# Reading a nanobody's interface with ORF1 ISSen4

The starting design is a 122-residue nanobody that rests mainly against helices of its target, ORF1 ISSen4 from Enterobacterales.

Target sequence: MKKRFSDEQIICILREAEAGVSARELCRKHAISDATFYTWRKKYGGMEVPEVKRLKSLEEERQTQEAAC

Starting nanobody: QVQLVESGGGLVQAGGSLRLSCAASGLTFSRYEMGWFRQAPGKEREFVAAIDTGGEPAYADSVKGRFTISRDNSKNTQYLQMNSLKPEDTAVYYCAALGVRRGGGGLFQNYWGQGTQVTVSS

The predicted pose of the binder on its target:
């Protein structure tokens, strides 16, 4: 079963928060609950960008996400 | 150097109240979103409440109307007022500072306290 958001999409949303977009605005914009957003902050917080060495799935997708974050 | 120290946990009967505090040091408190997560035995750590730098709160559905998060930037402290406690609220409650890196190229850094036990007896 495919989840609604890919890891790349989640990271992009979290980077918007890093750039200063409020949690309320992000939850509204992406149609997610507060709990979902903060669960992502917990789960993906502290991850190093390069630690995703070559998760094959990321590179094989060839960046299906349209916008750069 | 960053320290988050929780206090206020304990044993309380269902329907009772507790107030948790988390004092922060080693960071610019006003620049962090602050939050509370909890972990019951055998479960993953779950979101409870957060309060952004502007004081806007967010809550998990399971605690809305019963819990109130607040912050006092002059004391580098956040608080969680827990009312109408239920046995299902029994967990270790963790203070979190949810950082946003400014101008950097890395992912944001989260900081965690050691946790404080809250036990709600029926």
């Amino acid at each position: 079963m495919k989840k609604r958001f890919s890891d790349e999409q989640i990271i992009c949303i979290l980077r918007e928060a890093e750039a200063g977009v409020s949690a309320r605005e992000l939850c509204r914009k992406h149609a997610i609950s507060d709990a979902t957003f903060y669960t992502w902050r917990k789960k993906y917080g502290g991850m190093e960008v390069p630690e995703v060495k070559r998760l094959k799935s990321l590179e094989e997708e060839r960046q299906t996400q349209e916008a750069a974050c | 150097q960053v320290q988050l120290v929780e206090s206020g946990g304990g044993l309380v009967q269902a329907g009772g109240s507790l107030r948790l505090s988390c004092a922060a040091s080693g960071l610019t408190f006003s620049r962090y979103e602050m939050g509370w997560f909890r972990q019951a035995p055998g479960k993953e750590r779950e979101f409870v409440a957060a309060i952004d730098t502007g004081g806007e709160p967010a809550y998990a559905d399971s605690v809305k109307g019963r819990f109130t998060i607040s912050r006092d930037n002059s004391k580098n402290t956040q608080y969680l007022q827990m009312n109408s406690l239920k046995p299902e609220d029994t967990a270790v409650y963790y203070c979190a500072a949810l950082g946003v890196r400014r101008g950097g190229g890395g992912l944001f850094q989260n900081y965690w306290g050691q946790g404080t036990q809250v036990t709600v007896s029926s």

Residues are numbered sequentially along each chain. All structures and binding effects here are computed, and only experiments could confirm them.

The nanobody's framework residues F37, R45, F47 and W112 cover target A35, Y38 and K42. In CDR1, E33 hydrogen-bonds to target Y38 and forms a salt bridge with target R41. In CDR2, E56 pairs with target R24. From CDR3, L98 touches target Y38, F108 lies against target L14, E18, R41 and G45, and N110 hydrogen-bonds to the backbone of target R41.

Each trial mutates the working design, the best nanobody so far.

## The loops around target R24, Y38 and R41

Is the variant with E33P, E56D, L98P and V100T predicted to bind more strongly? No, it appears to bind more weakly, and it has no reliable pose. Proline cannot reproduce E33's salt bridge to target R41, and at 98 it lacks a backbone NH. Aspartate keeps E56's charge but shortens its reach toward target R24. Any of these could matter, while V100 had only grazed the target.

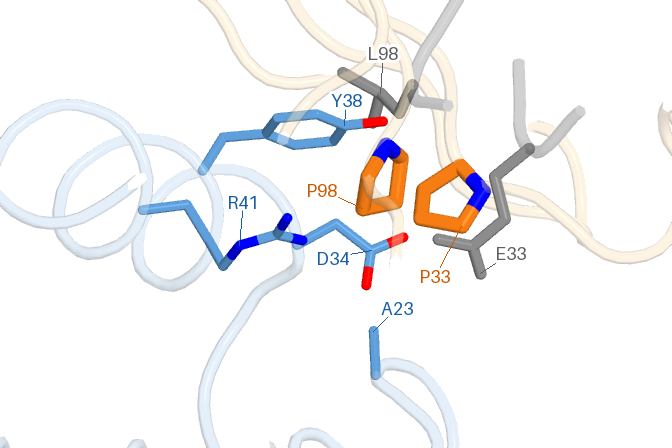
E33P and L98P near target Y38 and R41, with old side chains in gray, new ones in orange and target residues in blue. The close-ups each come from a single predicted structure, whose polar contacts are dashed; only those that persist from model to model count as bonds in the text.

How would you describe the impact of E56Q, G99R, L107F and F108V? Negative, most likely, and the model cannot place the complex with confidence. Glutamine removes the charge that paired with target R24, arginine puts a positive charge near target R41, and valine shrinks F108's broad contact. These changes obscure any effect of enlarging the lightly engaged L107.

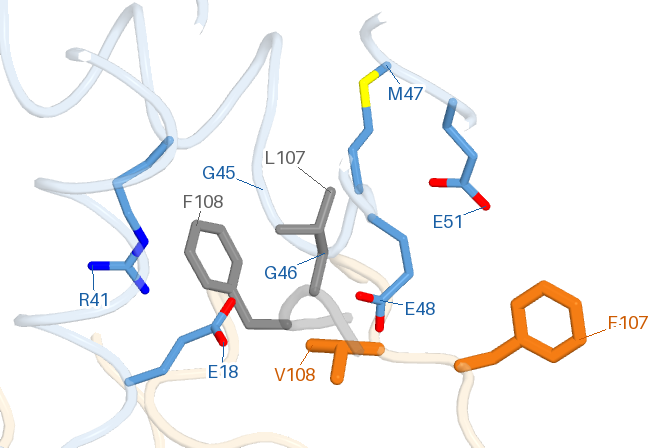
F108V and L107F near target E18, R41, G45 and G46.

Are P57V, A58F, L98F and V100T a good idea or a bad idea? A good idea: predicted affinity rises greatly. A58 touched only target D34, whereas F58 spreads across target A23, R24, D34 and Y38. V57 gains a backbone hydrogen bond to target R24, and the nanobody's Y59 gains one to target D34. F98 lies against target Y38 and R41, giving up L98's backbone bond, and T100 makes no lasting contact. Broader aromatic packing plausibly helps, though no mutation is tested alone. All four enter the working design.

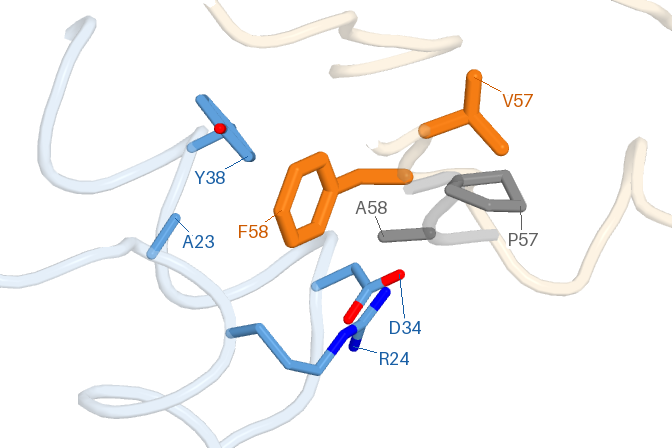
A58F and P57V beside target A23, R24, D34 and Y38.

## The CDR3 edge and the target Y38 surface

Would G105A and G106M help or hurt the interaction? Hurt, by prediction. The glycines only brushed the target. M106 now meets target M47, while A105 has no stable contact. The contacts do not explain the decline, though the loop may need glycine's flexibility.

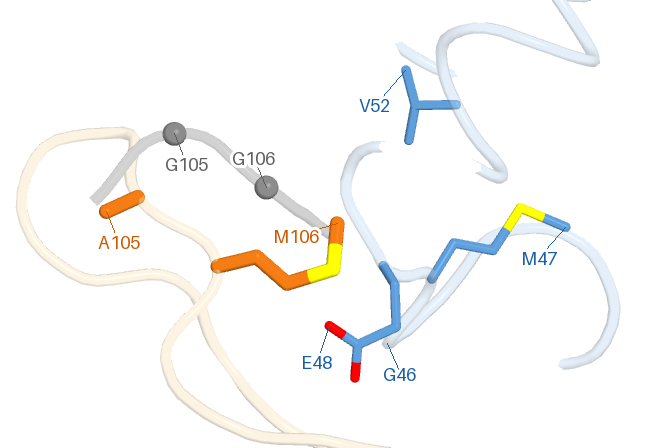
G106M and G105A near target M47 and V52, with the old binder laid onto the new pose.

Is the A50L and L107I variant expected to bind more tightly? No, it appears weaker. L50 touches target Y38, as alanine did. I107 improves on leucine's glancing contacts, settling against target A17, E18 and R41 with a backbone bond to R41. However, the pose shifts, costing the nanobody E56's packing against target R24 and Y59's bond to target D34. Extra bulk at 50 may displace CDR2.

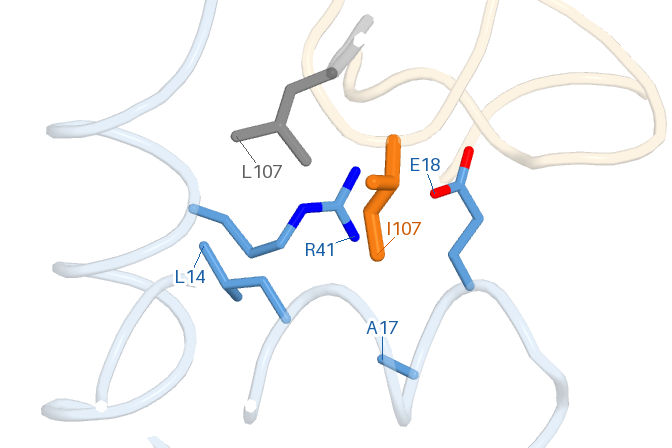
L107I beside target A17, E18 and R41, with the old binder laid onto the new pose.

What is the predicted impact of F58A and F98A? Strongly negative, with no dependable pose. The pair removes both rings bordering target Y38, along with their cover of target R24 and R41. This suggests that at least one of the large side chains is important.

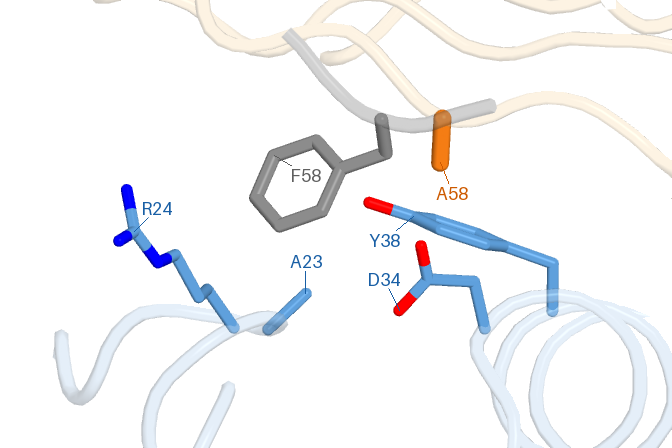
F58A beside target A23, R24, D34 and Y38.

Good idea or bad idea: F58H with L107A? Bad idea; predicted binding drops. Histidine keeps F58's neighbors and adds a hydrogen bond to target D34, while A107 loses leucine's light contacts. The pose shifts, and the backbone bonds from nanobody V57 and Y59 disappear. A new hydrogen bond can come at the expense of existing ones.

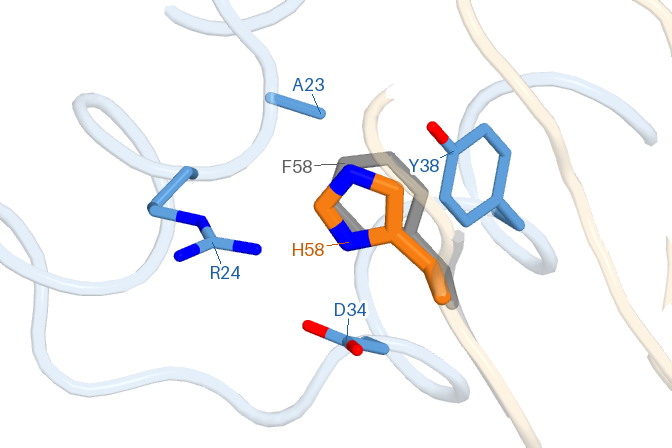
F58H among target A23, R24, D34 and Y38.

Would E33F and F108Y help or hurt? They are predicted to hurt badly, leaving the pose unresolved. Phenylalanine can supply neither E33's hydrogen bond to target Y38 nor its salt bridge to target R41. F108, which bonds to target E18 through backbone in the working design, gains a hydroxyl that may be hard to accommodate. The lost charge pair is a plausible cause, but it is not isolated.

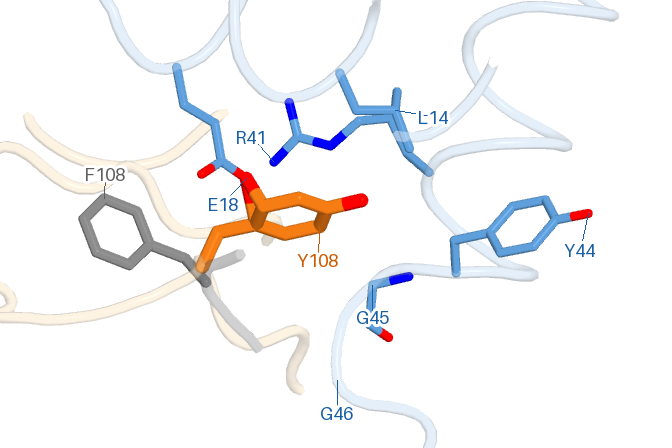
F108Y near target L14, E18, R41 and Y44.

Is the variant with A50M, F58W, R101H and L107F predicted to bind more strongly? No, it appears to bind less well. M50 still touches target Y38, and W58 adds a hydrogen bond to it. F107 lies against target L14, A17, E18 and R41, with a backbone bond to R41. But H101 only skims target E18, where arginine made firm contact, and the pose shifts, breaking nanobody Y59's bond to target D34. Crowding around target Y38 could outweigh the gains.

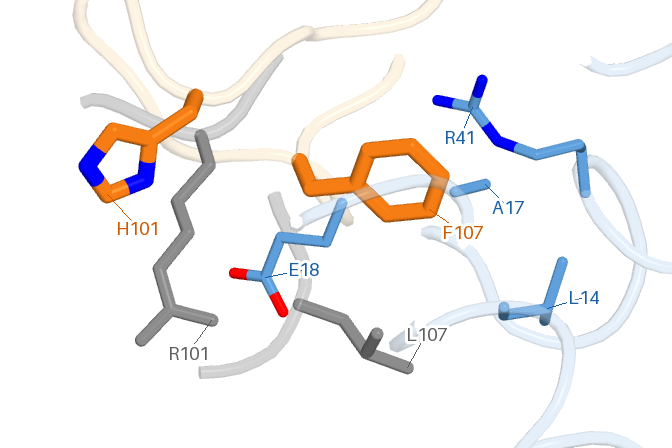
L107F and R101H near target L14, A17, E18 and R41, with the old binder laid onto the new pose.

How would you describe the effect of F98M and R101Y? Negative, most likely. Methionine keeps the contacts with target Y38 and R41 and adds a backbone bond to R41, but Y101 loses hold of target E18. A flat ring may fit better at 98, or arginine's positive charge may be missed near that glutamate.

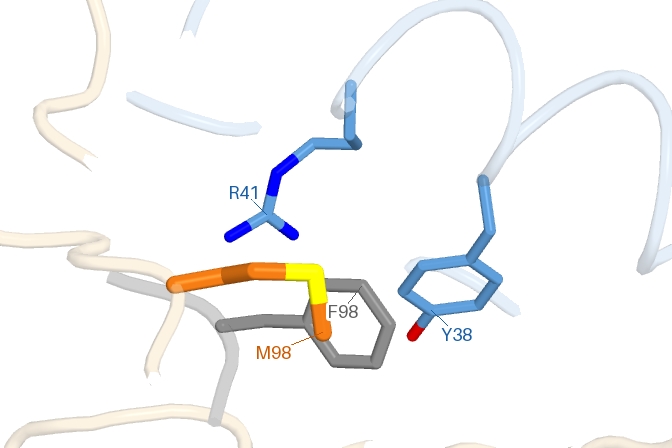
F98M beside target Y38 and R41.

## Polar partners and ring positions

Are E33K, F58K, Q109F and N110A a good idea? A bad one: predicted binding falls steeply, and no trustworthy pose emerges. The lysines put positive charge near target R41 and R24, replacing a salt bridge and a ring. Alanine cannot make N110's side-chain bond to the backbone of target R41. Q109 had no regular contact to lose.

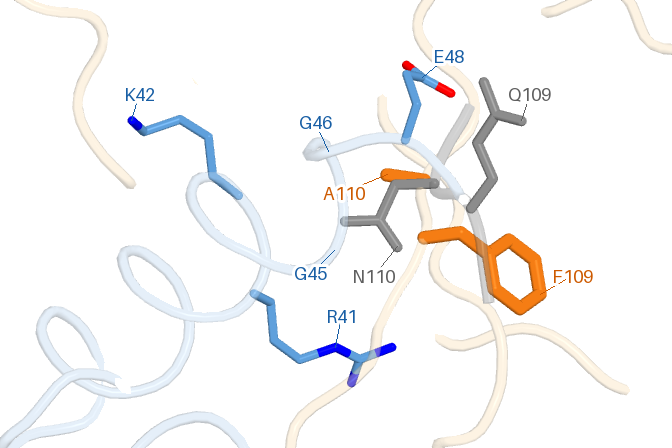
Q109F and N110A near target R41, K42 and G45, with the variant laid onto the earlier design's pose.

Would E56H and N110D help or hurt? Hurt, and severely, according to the prediction, which yields no convincing pose. Histidine gives up the negative charge facing target R24. Aspartate resembles asparagine in shape but lacks its amide donor, so it probably cannot bond to the backbone carbonyl of target R41.

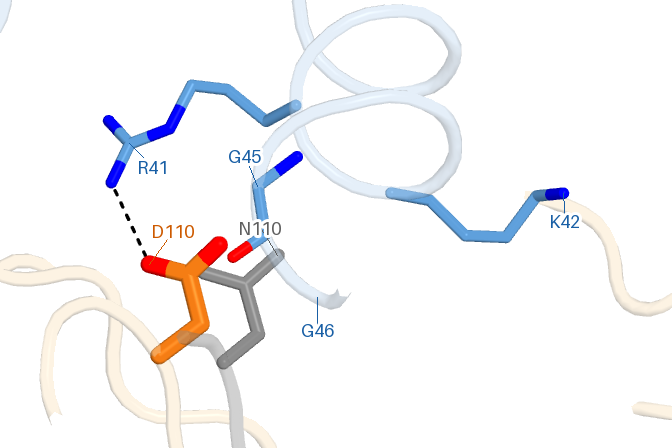
N110D near target R41, K42, G45 and G46.

Is the F58L and R101S variant expected to bind more strongly? No, it appears far weaker, and its placement is uncertain. Leucine is hydrophobic but lacks the flat face that stretched from target A23 to Y38. Serine is probably too short to replace R101 against target E18.

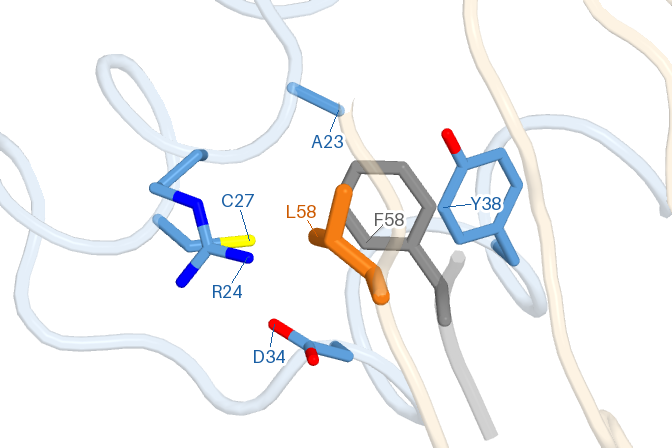
F58L near target A23, R24, D34 and Y38.

What impact would F58L, F98N, L107W and N110S have? A strongly negative one, most likely, again without a credible pose. Both rings beside target Y38 go, serine shortens the side chain that reached target R41's backbone, and tryptophan adds bulk near target L14 and E18. The individual effects cannot be separated.

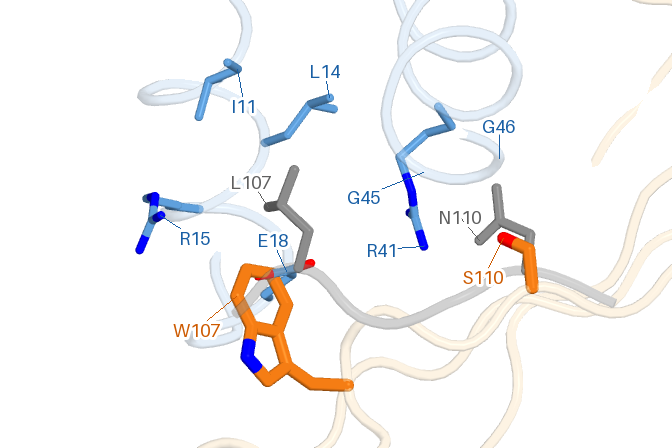
L107W and N110S near target L14, E18 and R41, with the variant laid onto the earlier design's pose.

## The target E18 helix and the CDR2 contacts

Good idea or bad idea: G103S with L107F? Good idea; computed affinity climbs sharply. Where leucine only grazed, F107 rests against target L14, A17, E18 and R41 and adds a backbone bond to R41, although nanobody R45 loses touch with target K42. Neither G103 nor S103 holds a contact. The ring is the likelier contributor, but serine could shape the loop. L107F appeared earlier in weaker variants, whose other mutations may have masked a benefit. Both mutations join the working design.

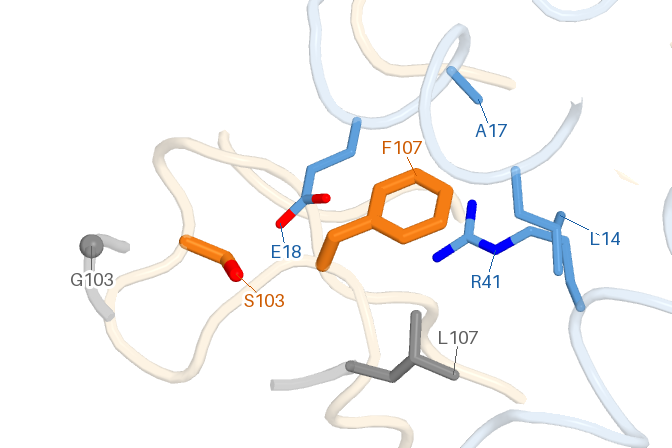
L107F and G103S with target L14, A17, E18 and R41, the old binder laid onto the new pose.

Would V57A, F58L, Y59F and R101T help or hurt? They are predicted to hurt greatly. The backbone bonds from 57 and 59 survive their new side chains. L58, however, keeps target D34 and Y38 while losing A23 and R24. T101 touches target E18 but lacks the hydrogen bond that R101 now makes to its backbone. Shorter reach at these two positions is a reasonable explanation.

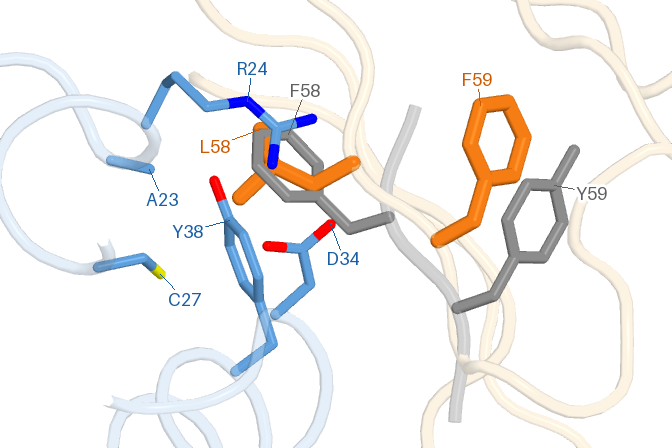
F58L and Y59F near target A23, R24, D34 and Y38.

Is the variant with F58Y, F98Y, G99D and R101L predicted to bind more strongly? No, it appears much weaker. Y58 adds a hydrogen bond to target R24's backbone, but Y98 loses target Y38. D99 forfeits glycine's backbone bond to target R41, and L101 leaves target E18. The pose shifts, loosening the nanobody's E56 and F107 even as F108 gains packing. These losses seem to outweigh the additions.

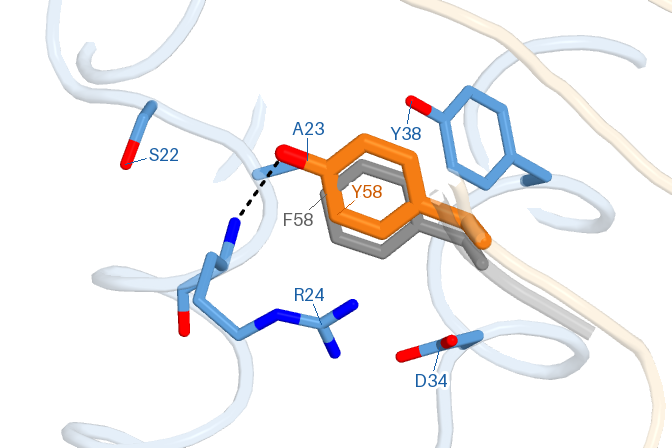
F58Y beside target A23, R24, D34 and Y38.

## What this target wants from a binder

The best design overall carries P57V, A58F, L98F, V100T, G103S and L107F. It has a confidently modelled interface and is predicted to bind far better than the start.

Final nanobody: QVQLVESGGGLVQAGGSLRLSCAASGLTFSRYEMGWFRQAPGKEREFVAAIDTGGEVFYADSVKGRFTISRDNSKNTQYLQMNSLKPEDTAVYYCAAFGTRRSGGGFFQNYWGQGTQVTVSS

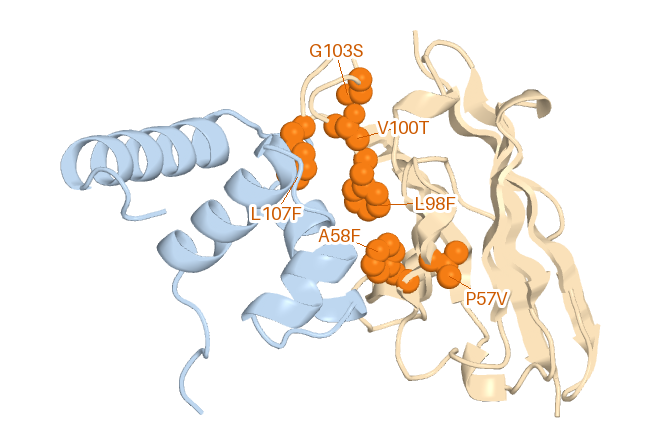
The final complex, with the target in pale blue, the binder in pale orange and side chains that differ from the start as orange spheres.

The predictions favor phenylalanines at nanobody positions 58 and 98, flanking target Y38, and at 107, against target L14, A17, E18 and R41. Nanobody F108 adds packing against target L14 and Y44, while framework F37, F47 and W112 cover the helix bearing target Y38 and K42.

Around these rings, they favor glutamates at 33 and 56 to pair with target R41 and R24, arginine at 101 to reach target E18, and asparagine at 110 for target R41's backbone. Backbone bonds from nanobody 57, 59, 99 and 107 complete the fit.

Because mutations always came in groups, the cautions are inferences. The predictions argue against removing or reversing the acidic charges, adding bulk at 50, replacing the glycines at 99, 105 and 106, or exchanging the interface phenylalanines for smaller or more polar residues. Above all, they favor new contacts that leave the existing pose intact.